Client: A tryptophan stands out in my target, in a loop beside a patch of acidic and nonpolar helix surface. The target is a DUF6869 domain-containing protein from the PVC group of bacteria, and I have a 68-residue minibinder set against it. The sequences are these.
Target: MENANQIKKVSTLVDAWFAGEHTMFDSCTEEPEIAWQAILEISQRDLTDEQRALLAGGPLETLLSWHGGSFIDRVVDEAKRSPRFRHLLGGVWRQDMPEEIWERIIKLRKDVW
Starting binder: MSRRQKEREIRRLREALAELYEEYGDLEEELEGSPNDPRIRRRLFVVSIKIDQATYRIEELEEELEAQ

Computed backbone of the complex, before any changes:
């Protein structure tokens, strides 16, 4: 029941993002576990360059800005496992991230784009 | 959403828009020094989309308040 509800929330959020809806920012700040799963799902899709830029500079950057301490280890693990995800980090800007979070991101990324 | 929740969200979105417009202006200034820098142009694109999304959401909420 609860797992099925979370799967539905993630699927709904992914669909909304591809449709250009504005719910991802609220999810990144208020429901970061759901947003993380959505980001992972979206990152594995065939993305245009524009969609990839938006994923990096929108949801992923927002999640790290608001919840970096809770997610940075998972971001590192995913980037080491997935070259596509590591490449995605090249589109993340520091914004207001604490230095310790940002330092871990720049050590991990290879191509800044 | 209640009327008060919608009004609060509009205020939050307007504050976010102000920050996005400031970032956009800063990026335009950087671009003047490096007119063909693809990284700056790509970031301008991302920020412009965030501005459009926030603007659309505000308009949507305002229409909902008028319908009440």
């Amino acid at each position: 029941m609860e797992n099925a509800n979370q799967i539905k929330k993630v699927s709904t959020l992914v669909d909304a993002w591809f449709a250009g809806e504005h719910t991802m920012f609220d999810s990144c700040t208020e429901e970061p576990e759901i947003a993380w799963q959505a980001i992972l799902e979206i990152s594995q899709r065939d993305l245009t360059d524009e969609q990839r830029a938006l994923l990096a500079g929108g949801p992923l950057e927002t999640l790290l800005s608001w919840h970096g301490g809770s997610f940075i280890d998972r971001v590192v693990d995913e980037a080491k496992r997935s070259p596509r995800f590591r490449h995605l980090l090249g589109g993340v800007w520091r914004q207001d991230m604490p230095e310790e979070i940002w330092e871990r991101i720049i050590k991990l990324r290879k191509d800044v784009w | 959403m209640s009327r008060r929740q919608k009004e609060r969200e509009i205020r939050r979105l307007r504050e976010a828009l102000a920050e996005l417009y400031e970032e956009y202006g800063d990026l335009e200034e950087e671009l003047e020094g490096s007119p063909n820098d693809p990284r700056i142009r790509r970031r301008l694109f991302v920020v412009s989309i965030k501005i459009d999304q926030a603007t659309y959401r505000i308009e949507e909420l305002e229409e909902e308040l008028e319908a009440q």

Consultant: That tryptophan is the target's Trp93, and two binder helices meet the surface around it. From helix 1, Leu27 lies against Trp93. From helix 2, Arg39 and Arg43 reach it too, and Arg43 also pairs with the target's Glu61. Further along helix 2, Val46 sits over Ala53, Leu54 and Gly57. Bear in mind that the structures and the binding changes alike are computed, by a model that scores predicted interfaces; nothing here is measured.

Client: Start with R39E. Arg39 is on helix 2, against the target's Trp93, Val112 and Trp113, with its charge uncomfortably near the target's Arg109. Would R39E likely compromise the hold of the binder on the target?

Consultant: Yes, the prediction is a weaker hold, so the starting binder remains the working design. Glu39 keeps no steady contact with the target, and the modelled pose shifts. An acid might have been expected to suit Arg109, but my inference is that losing the long arginine's contact with two tryptophans costs more.

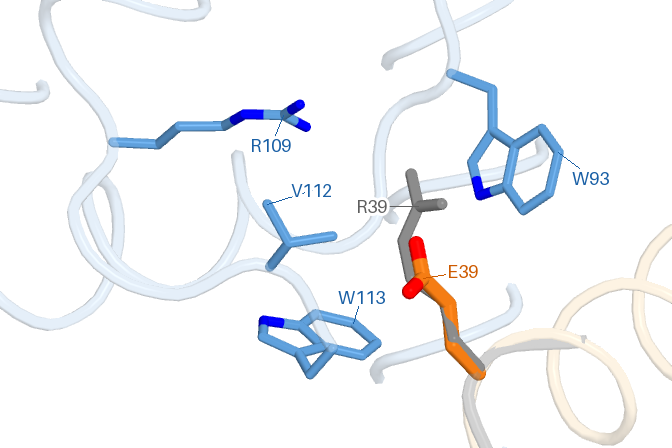
R39E on the binder, with the old side chain in gray, the new one in orange and the target's Trp93, Arg109, Val112 and Trp113 in blue. In every panel, a dashed line is a polar contact in that particular model; some don't hold up in repeat predictions, and the text doesn't count them.

Client: Next, R42Y, also on helix 2. Arg42 rests against the target's Ala53 and Trp113, and its side chain hydrogen-bonds to the backbone of Trp113. Would that swap help or hurt the interaction with the target?

Consultant: Hurt, according to the prediction, so Arg42 stays. Tyr42 lies against Asp49 and Ala53 and gives up both contacts with Trp113. A bulky, rigid ring may simply sit poorly at this spot.

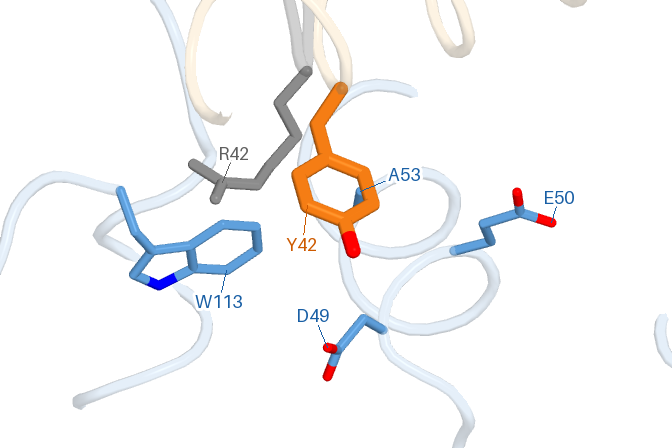
R42Y on the binder, with the target's Asp49, Glu50, Ala53 and Trp113.

Client: On helix 1, Glu23 makes only marginal contact with the target's Gln95. How would you describe the impact of E23R on binding?

Consultant: Strongly negative, most likely, and the working design is unchanged. Arg23 itself gains contact, lying against Trp93 and Gln95. Elsewhere, though, Arg39 comes away from Trp93, and Arg43 loses its salt bridge with Glu61. The likely reason is that another positive charge here upsets the arginines already at work, so one residue's gain becomes the interface's loss.

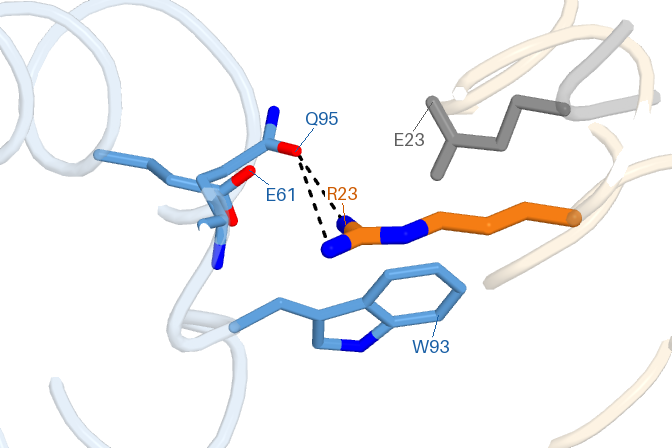
E23R on the binder, with the target's Glu61, Trp93 and Gln95.

Client: Now a double swap, R12E with V46A. Arg12, on helix 1, rests against the target's Phe25 and forms a salt bridge with Asp26. Val46, on helix 2, covers Ala53, Leu54 and Gly57. Is this design worth synthesizing if my goal is tighter binding?

Consultant: No, it is predicted to bind much worse, and neither swap is kept. The model can't settle on how this binder would sit, so there are no new contacts to read. R12E sets an acid near the acidic Asp26, and V46A trims a nonpolar side chain from a nonpolar patch. Either could plausibly do harm, but the pair can't tell us which does.

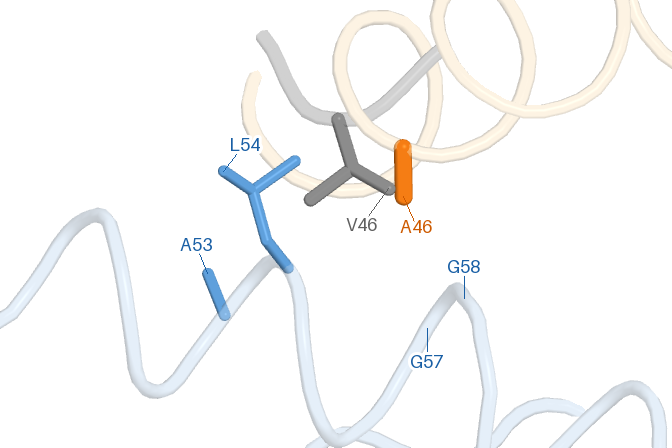
V46A, one of the two swaps in this design, with the target's Ala53, Leu54, Gly57 and Gly58.

Client: Another pair on helix 2: R43H and Q53A. Arg43 has its salt bridge with the target's Glu61, a hydrogen bond to Gln95 and contact with Trp93. Gln53 lies against His22. Is this one worth pursuing for binding?

Consultant: No, the prediction is weaker binding, and the working design keeps both original residues. His43 stays with Trp93, now hydrogen-bonding to it as well, but loses Glu61 and Gln95. Ala53 touches His22 and Phe25, and Lys50 also reaches Phe25, while Leu27 leaves Trp93. The shorter histidine's loss of Glu61 is a reasonable suspect, though the pairing leaves that open.

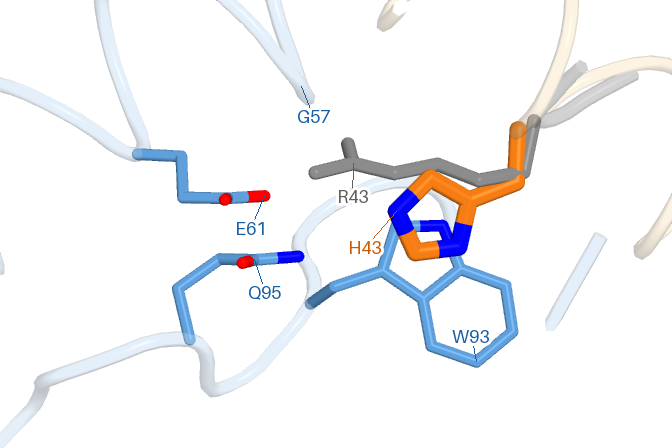
R43H, one of the two swaps in this design, with the target's Gly57, Glu61, Trp93 and Gln95.

Client: Back to Glu23 and its light contact with Gln95, this time with a small, uncharged replacement. Would E23S likely compromise the hold of the binder on the target?

Consultant: Yes, a weaker hold is expected, so Glu23 stays. Ser23 grazes Gln95 much as the glutamate did, so the contacts don't explain the result. What plainly changes is that a negative charge and some length are gone.

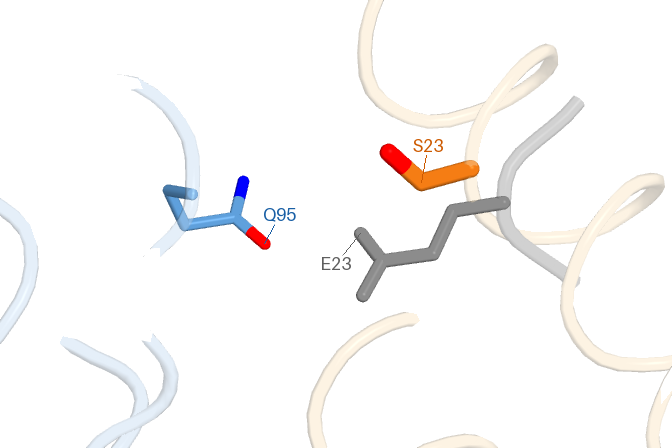
E23S on the binder, with the target's Gln95.

Client: And R43P? That replaces the same Arg43, with its links to Glu61, Trp93 and Gln95. Would it help or hurt the interaction with the target?

Consultant: Hurt, by the model's reckoning, and Arg43 is retained. Pro43 has no steady contact with the target, and the binder takes up a different pose. Proline fits badly inside a helix and carries no charge to offer Glu61, so both features probably count against it.

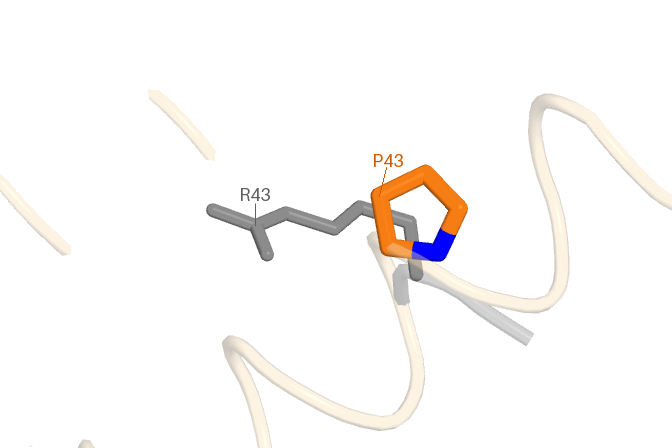
R43P, with the old binder laid onto the new pose; no target residue is close enough to be drawn.

Client: Then a gentler change at that position, R43K, together with Y56F. Tyr56, further along helix 2, lies against the target's His22. How would you describe the impact of these two swaps on binding?

Consultant: Negative, most likely, so both originals stay. Lys43 keeps the salt bridge with Glu61 and the contact with Trp93, but the hydrogen bond to Gln95 disappears. Phe56 still rests against His22, without tyrosine's hydroxyl. The lost bond to Gln95 may be the cost, but the two swaps can't be separated.

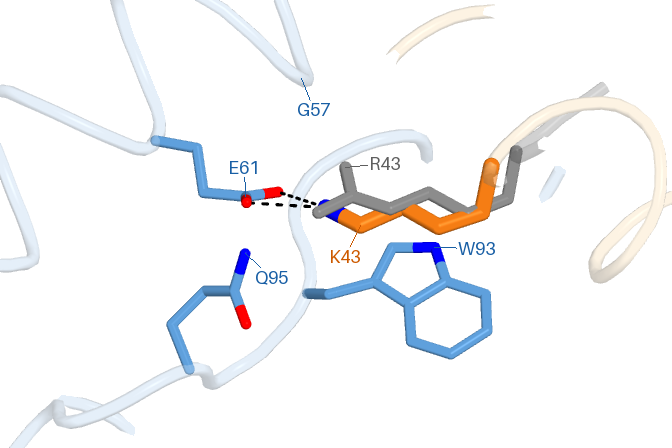
R43K, one of the two swaps in this design, with the target's Gly57, Glu61, Trp93 and Gln95.

Client: Here is another pair: E30A and R42M. The binder's Glu30, on helix 1, has no steady contact with the target. Arg42 is the residue that touches Ala53 and Trp113 and bonds to the latter's backbone. Is this design worth synthesizing if my goal is tighter binding?

Consultant: Yes, it is predicted to bind better, and the working design now carries both E30A and R42M. Met42 lies against Asp49 and Ala53 and no longer reaches Trp113, while Ala30 remains clear of the target. A flexible, nonpolar side chain may suit Ala53 better than a charged one, but the credit belongs to the pair until either is tried alone.

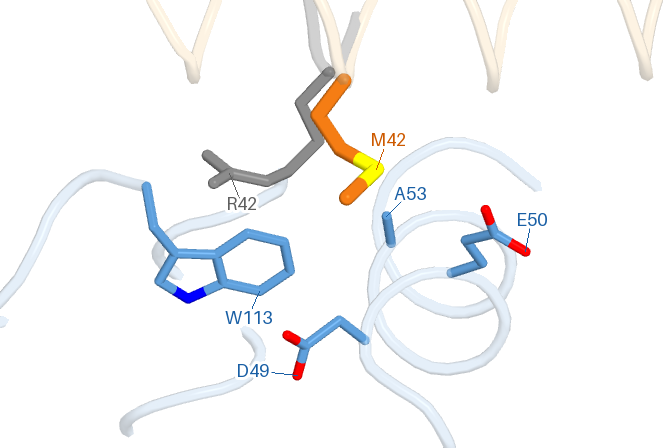
R42M, one of the two swaps in this design, with the target's Asp49, Glu50, Ala53 and Trp113.

Client: With those two in place, consider L27Y on helix 1. Leu27 rests against Trp93. Is that swap worth pursuing for binding?

Consultant: No, the model expects much worse binding, and Leu27 stays. No dependable pose emerges, so there is nothing reliable to say about where Tyr27 goes. The larger, more polar side chain may not fit where leucine does, but that is only an inference.

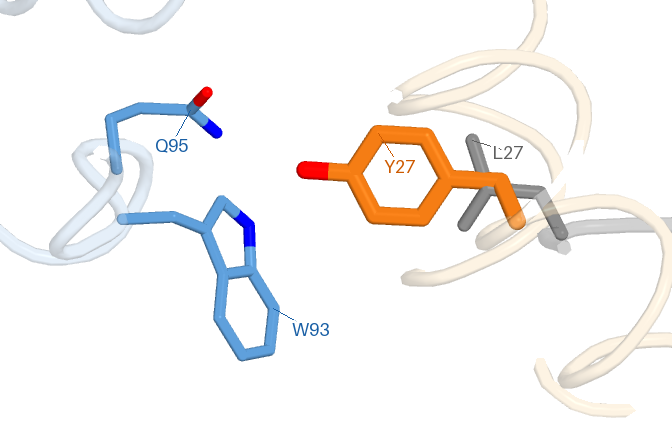
L27Y on the binder, with the target's Trp93 and Gln95.

Client: Next, E23R again, now joined by R39I. In the working design Glu23 hydrogen-bonds to Gln95, and Arg39 lies against Trp93, Val112 and Trp113, still near Arg109. Would this pair likely compromise the hold of the binder on the target?

Consultant: Yes, and severely, if the prediction holds, so neither is adopted. Again the model finds no pose it can stand behind. E23R was also predicted to be very harmful alone, in the starting binder, so it may account for much of this. What R39I adds can't be isolated.

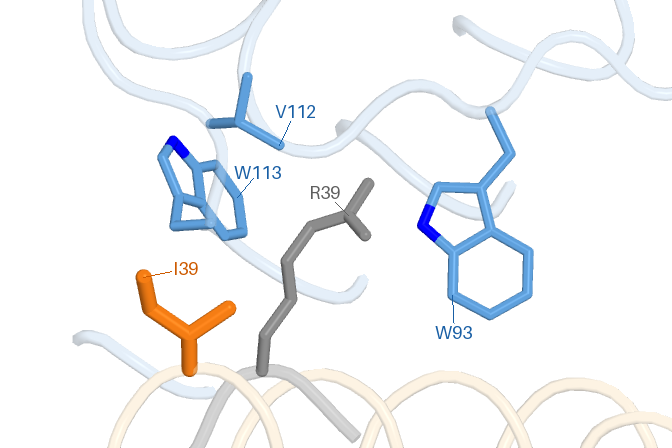
R39I, one of the two swaps in this design, with the target's Trp93, Val112 and Trp113.

Client: Let's take Q53A by itself. Gln53 lies against His22. Would it help or hurt the interaction with the target?

Consultant: Help, the prediction says, and Q53A joins the working design. Ala53 touches His22 and also Phe25. Nearby, Met42 meets Glu50, Ile49 meets His22 and Lys50 meets Phe25, while Phe45 gives up Leu54. A small nonpolar residue probably suits Phe25 better than a polar glutamine. It also makes R43H the likelier culprit in the earlier pair, though the background has changed since.

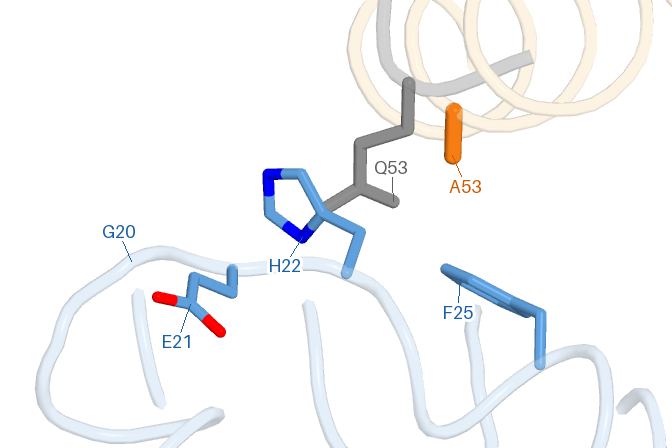
Q53A on the binder, with the target's Gly20, Glu21, His22 and Phe25.

Client: Met42 now lies against Asp49, Glu50 and Ala53. How would you describe the impact of M42F on binding?

Consultant: Negative, most likely, so methionine stays. Phe42 touches the same three residues, yet Leu27 loses Trp93, and the binder's Glu19 and Glu60 end up near the target's Asp96 and Asp26, acid facing acid. A new salt bridge from Arg57 to the target's Glu30 doesn't appear to make up for it. As with tyrosine here, a rigid ring may be harder to accommodate than a flexible chain.

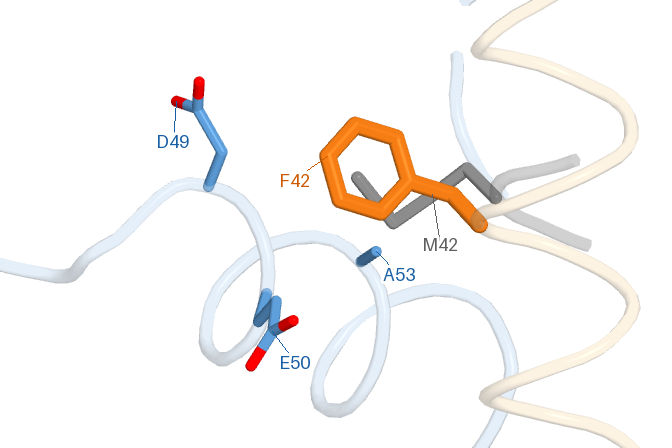
M42F on the binder, with the target's Asp49, Glu50 and Ala53.

Client: What about S48G, on helix 2? Ser48 has no steady contact with the target. Is it worth synthesizing if my goal is tighter binding?

Consultant: Probably not; predicted binding looks about the same, and Ser48 stays. Gly48 doesn't touch the target either, which fits a swap away from the contact surface.

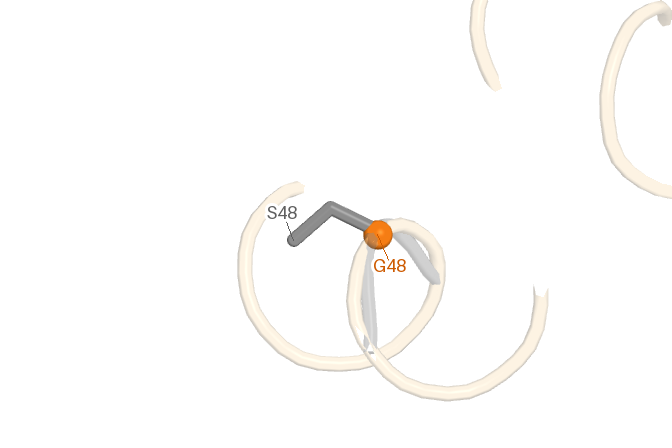
S48G on the binder; no target residue is close enough to be drawn.

Client: On helix 1, Glu9 sits close to the target's Asp26 and Glu30, like charge beside like charge. Is E9L worth pursuing for binding?

Consultant: Yes, it is predicted to bind better, and the working design takes on E9L. Leu9 lies against Glu30 and Trp66. Leu13 now reaches Phe25 and Trp66, and Ala54 reaches Phe25, though Arg39 leaves Val112 and Met42 leaves Asp49. The probable reason is twofold: a repulsive charge goes, and a nonpolar side chain meets a tryptophan.

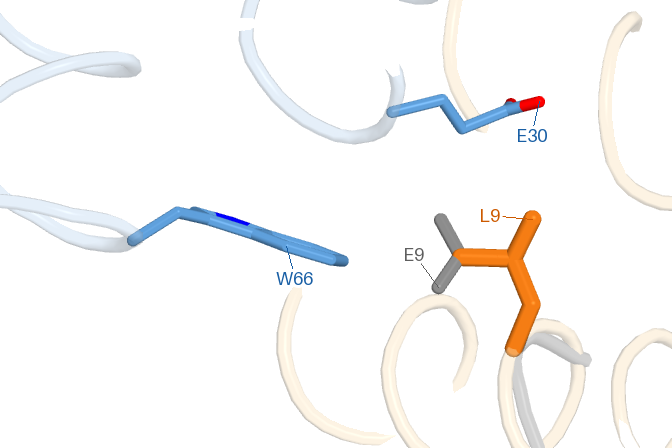
E9L, with the old binder laid onto the new pose and the target's Glu30 and Trp66.

Client: In this design Arg39 rests against Trp113. Would R39Y likely compromise the hold of the binder on the target?

Consultant: Yes, a weaker hold is predicted, and Arg39 remains. Tyr39 also rests against Trp113, so the contacts don't explain the loss. The swap does remove a positive charge.

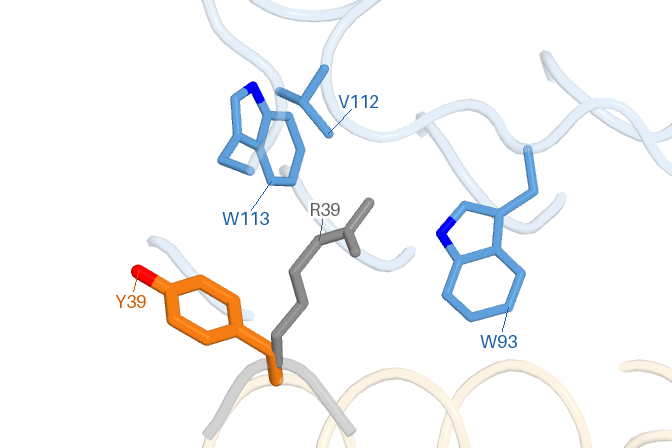
R39Y on the binder, with the target's Trp93, Val112 and Trp113.

Client: One more pair on helix 1: L20Y and E22R. Leu20 has only a slight contact with Gln95, and Glu22 has no steady one. Would they help or hurt the interaction with the target?

Consultant: Neither, really; the prediction is about level, and the working design stands without them. Tyr20 reaches Phe25, but Glu23 loses its hydrogen bond to Gln95, and Arg22 touches nothing steadily. The gain and the loss may offset each other.

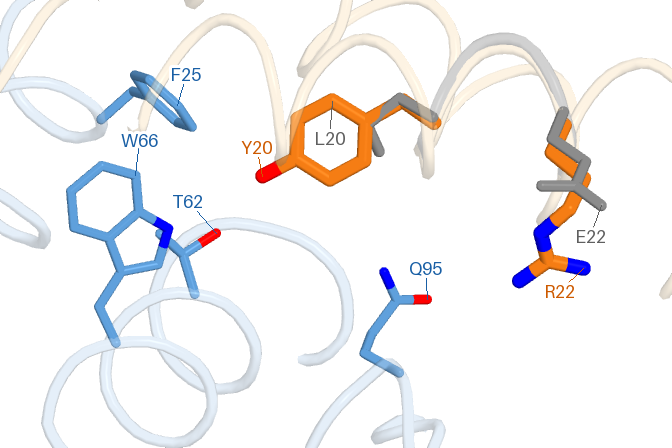
L20Y and E22R on the binder, with the target's Phe25, Thr62, Trp66 and Gln95.

Client: So where does that leave us?

Consultant: The best design carries E9L, E30A, R42M and Q53A, and it is predicted to bind far better than the starting binder. Whether it truly binds is unknown.
Final binder: MSRRQKERLIRRLREALAELYEEYGDLEEALEGSPNDPRIRMRLFVVSIKIDAATYRIEELEEELEAQ

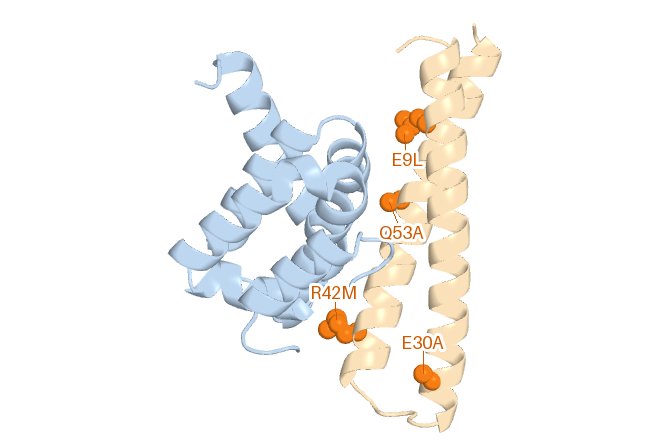
The whole final complex, with the target in pale blue, the binder in pale orange and the side chains that differ from the start as orange spheres.

Client: What does this target want from a binder?

Consultant: Around Trp93, the predictions favor leucine at 27 and arginine at 43, where the side chain can meet Trp93, Glu61 and Gln95 together. Histidine, lysine and proline all fared worse at 43, though the first two came with other swaps. Keep Glu23 beside Gln95: serine was worse, and arginine much worse. Keep Arg39 near Trp113 as well, since glutamate and tyrosine each weakened the prediction.

Over the helices, position 42 favors flexible, nonpolar methionine over an aromatic ring, although methionine's gain over arginine came alongside E30A. Small, nonpolar alanine suits 53, by His22 and Phe25, and leucine suits 9, by Trp66. Val46 and Arg12 look worth keeping, but they were only changed together.

Above all, avoid placing acids against the target's Asp26 and Glu30, adding positive charge at 23, or putting proline within helix 2. And judge a swap by the whole interface, because a new contact can cost a better one elsewhere.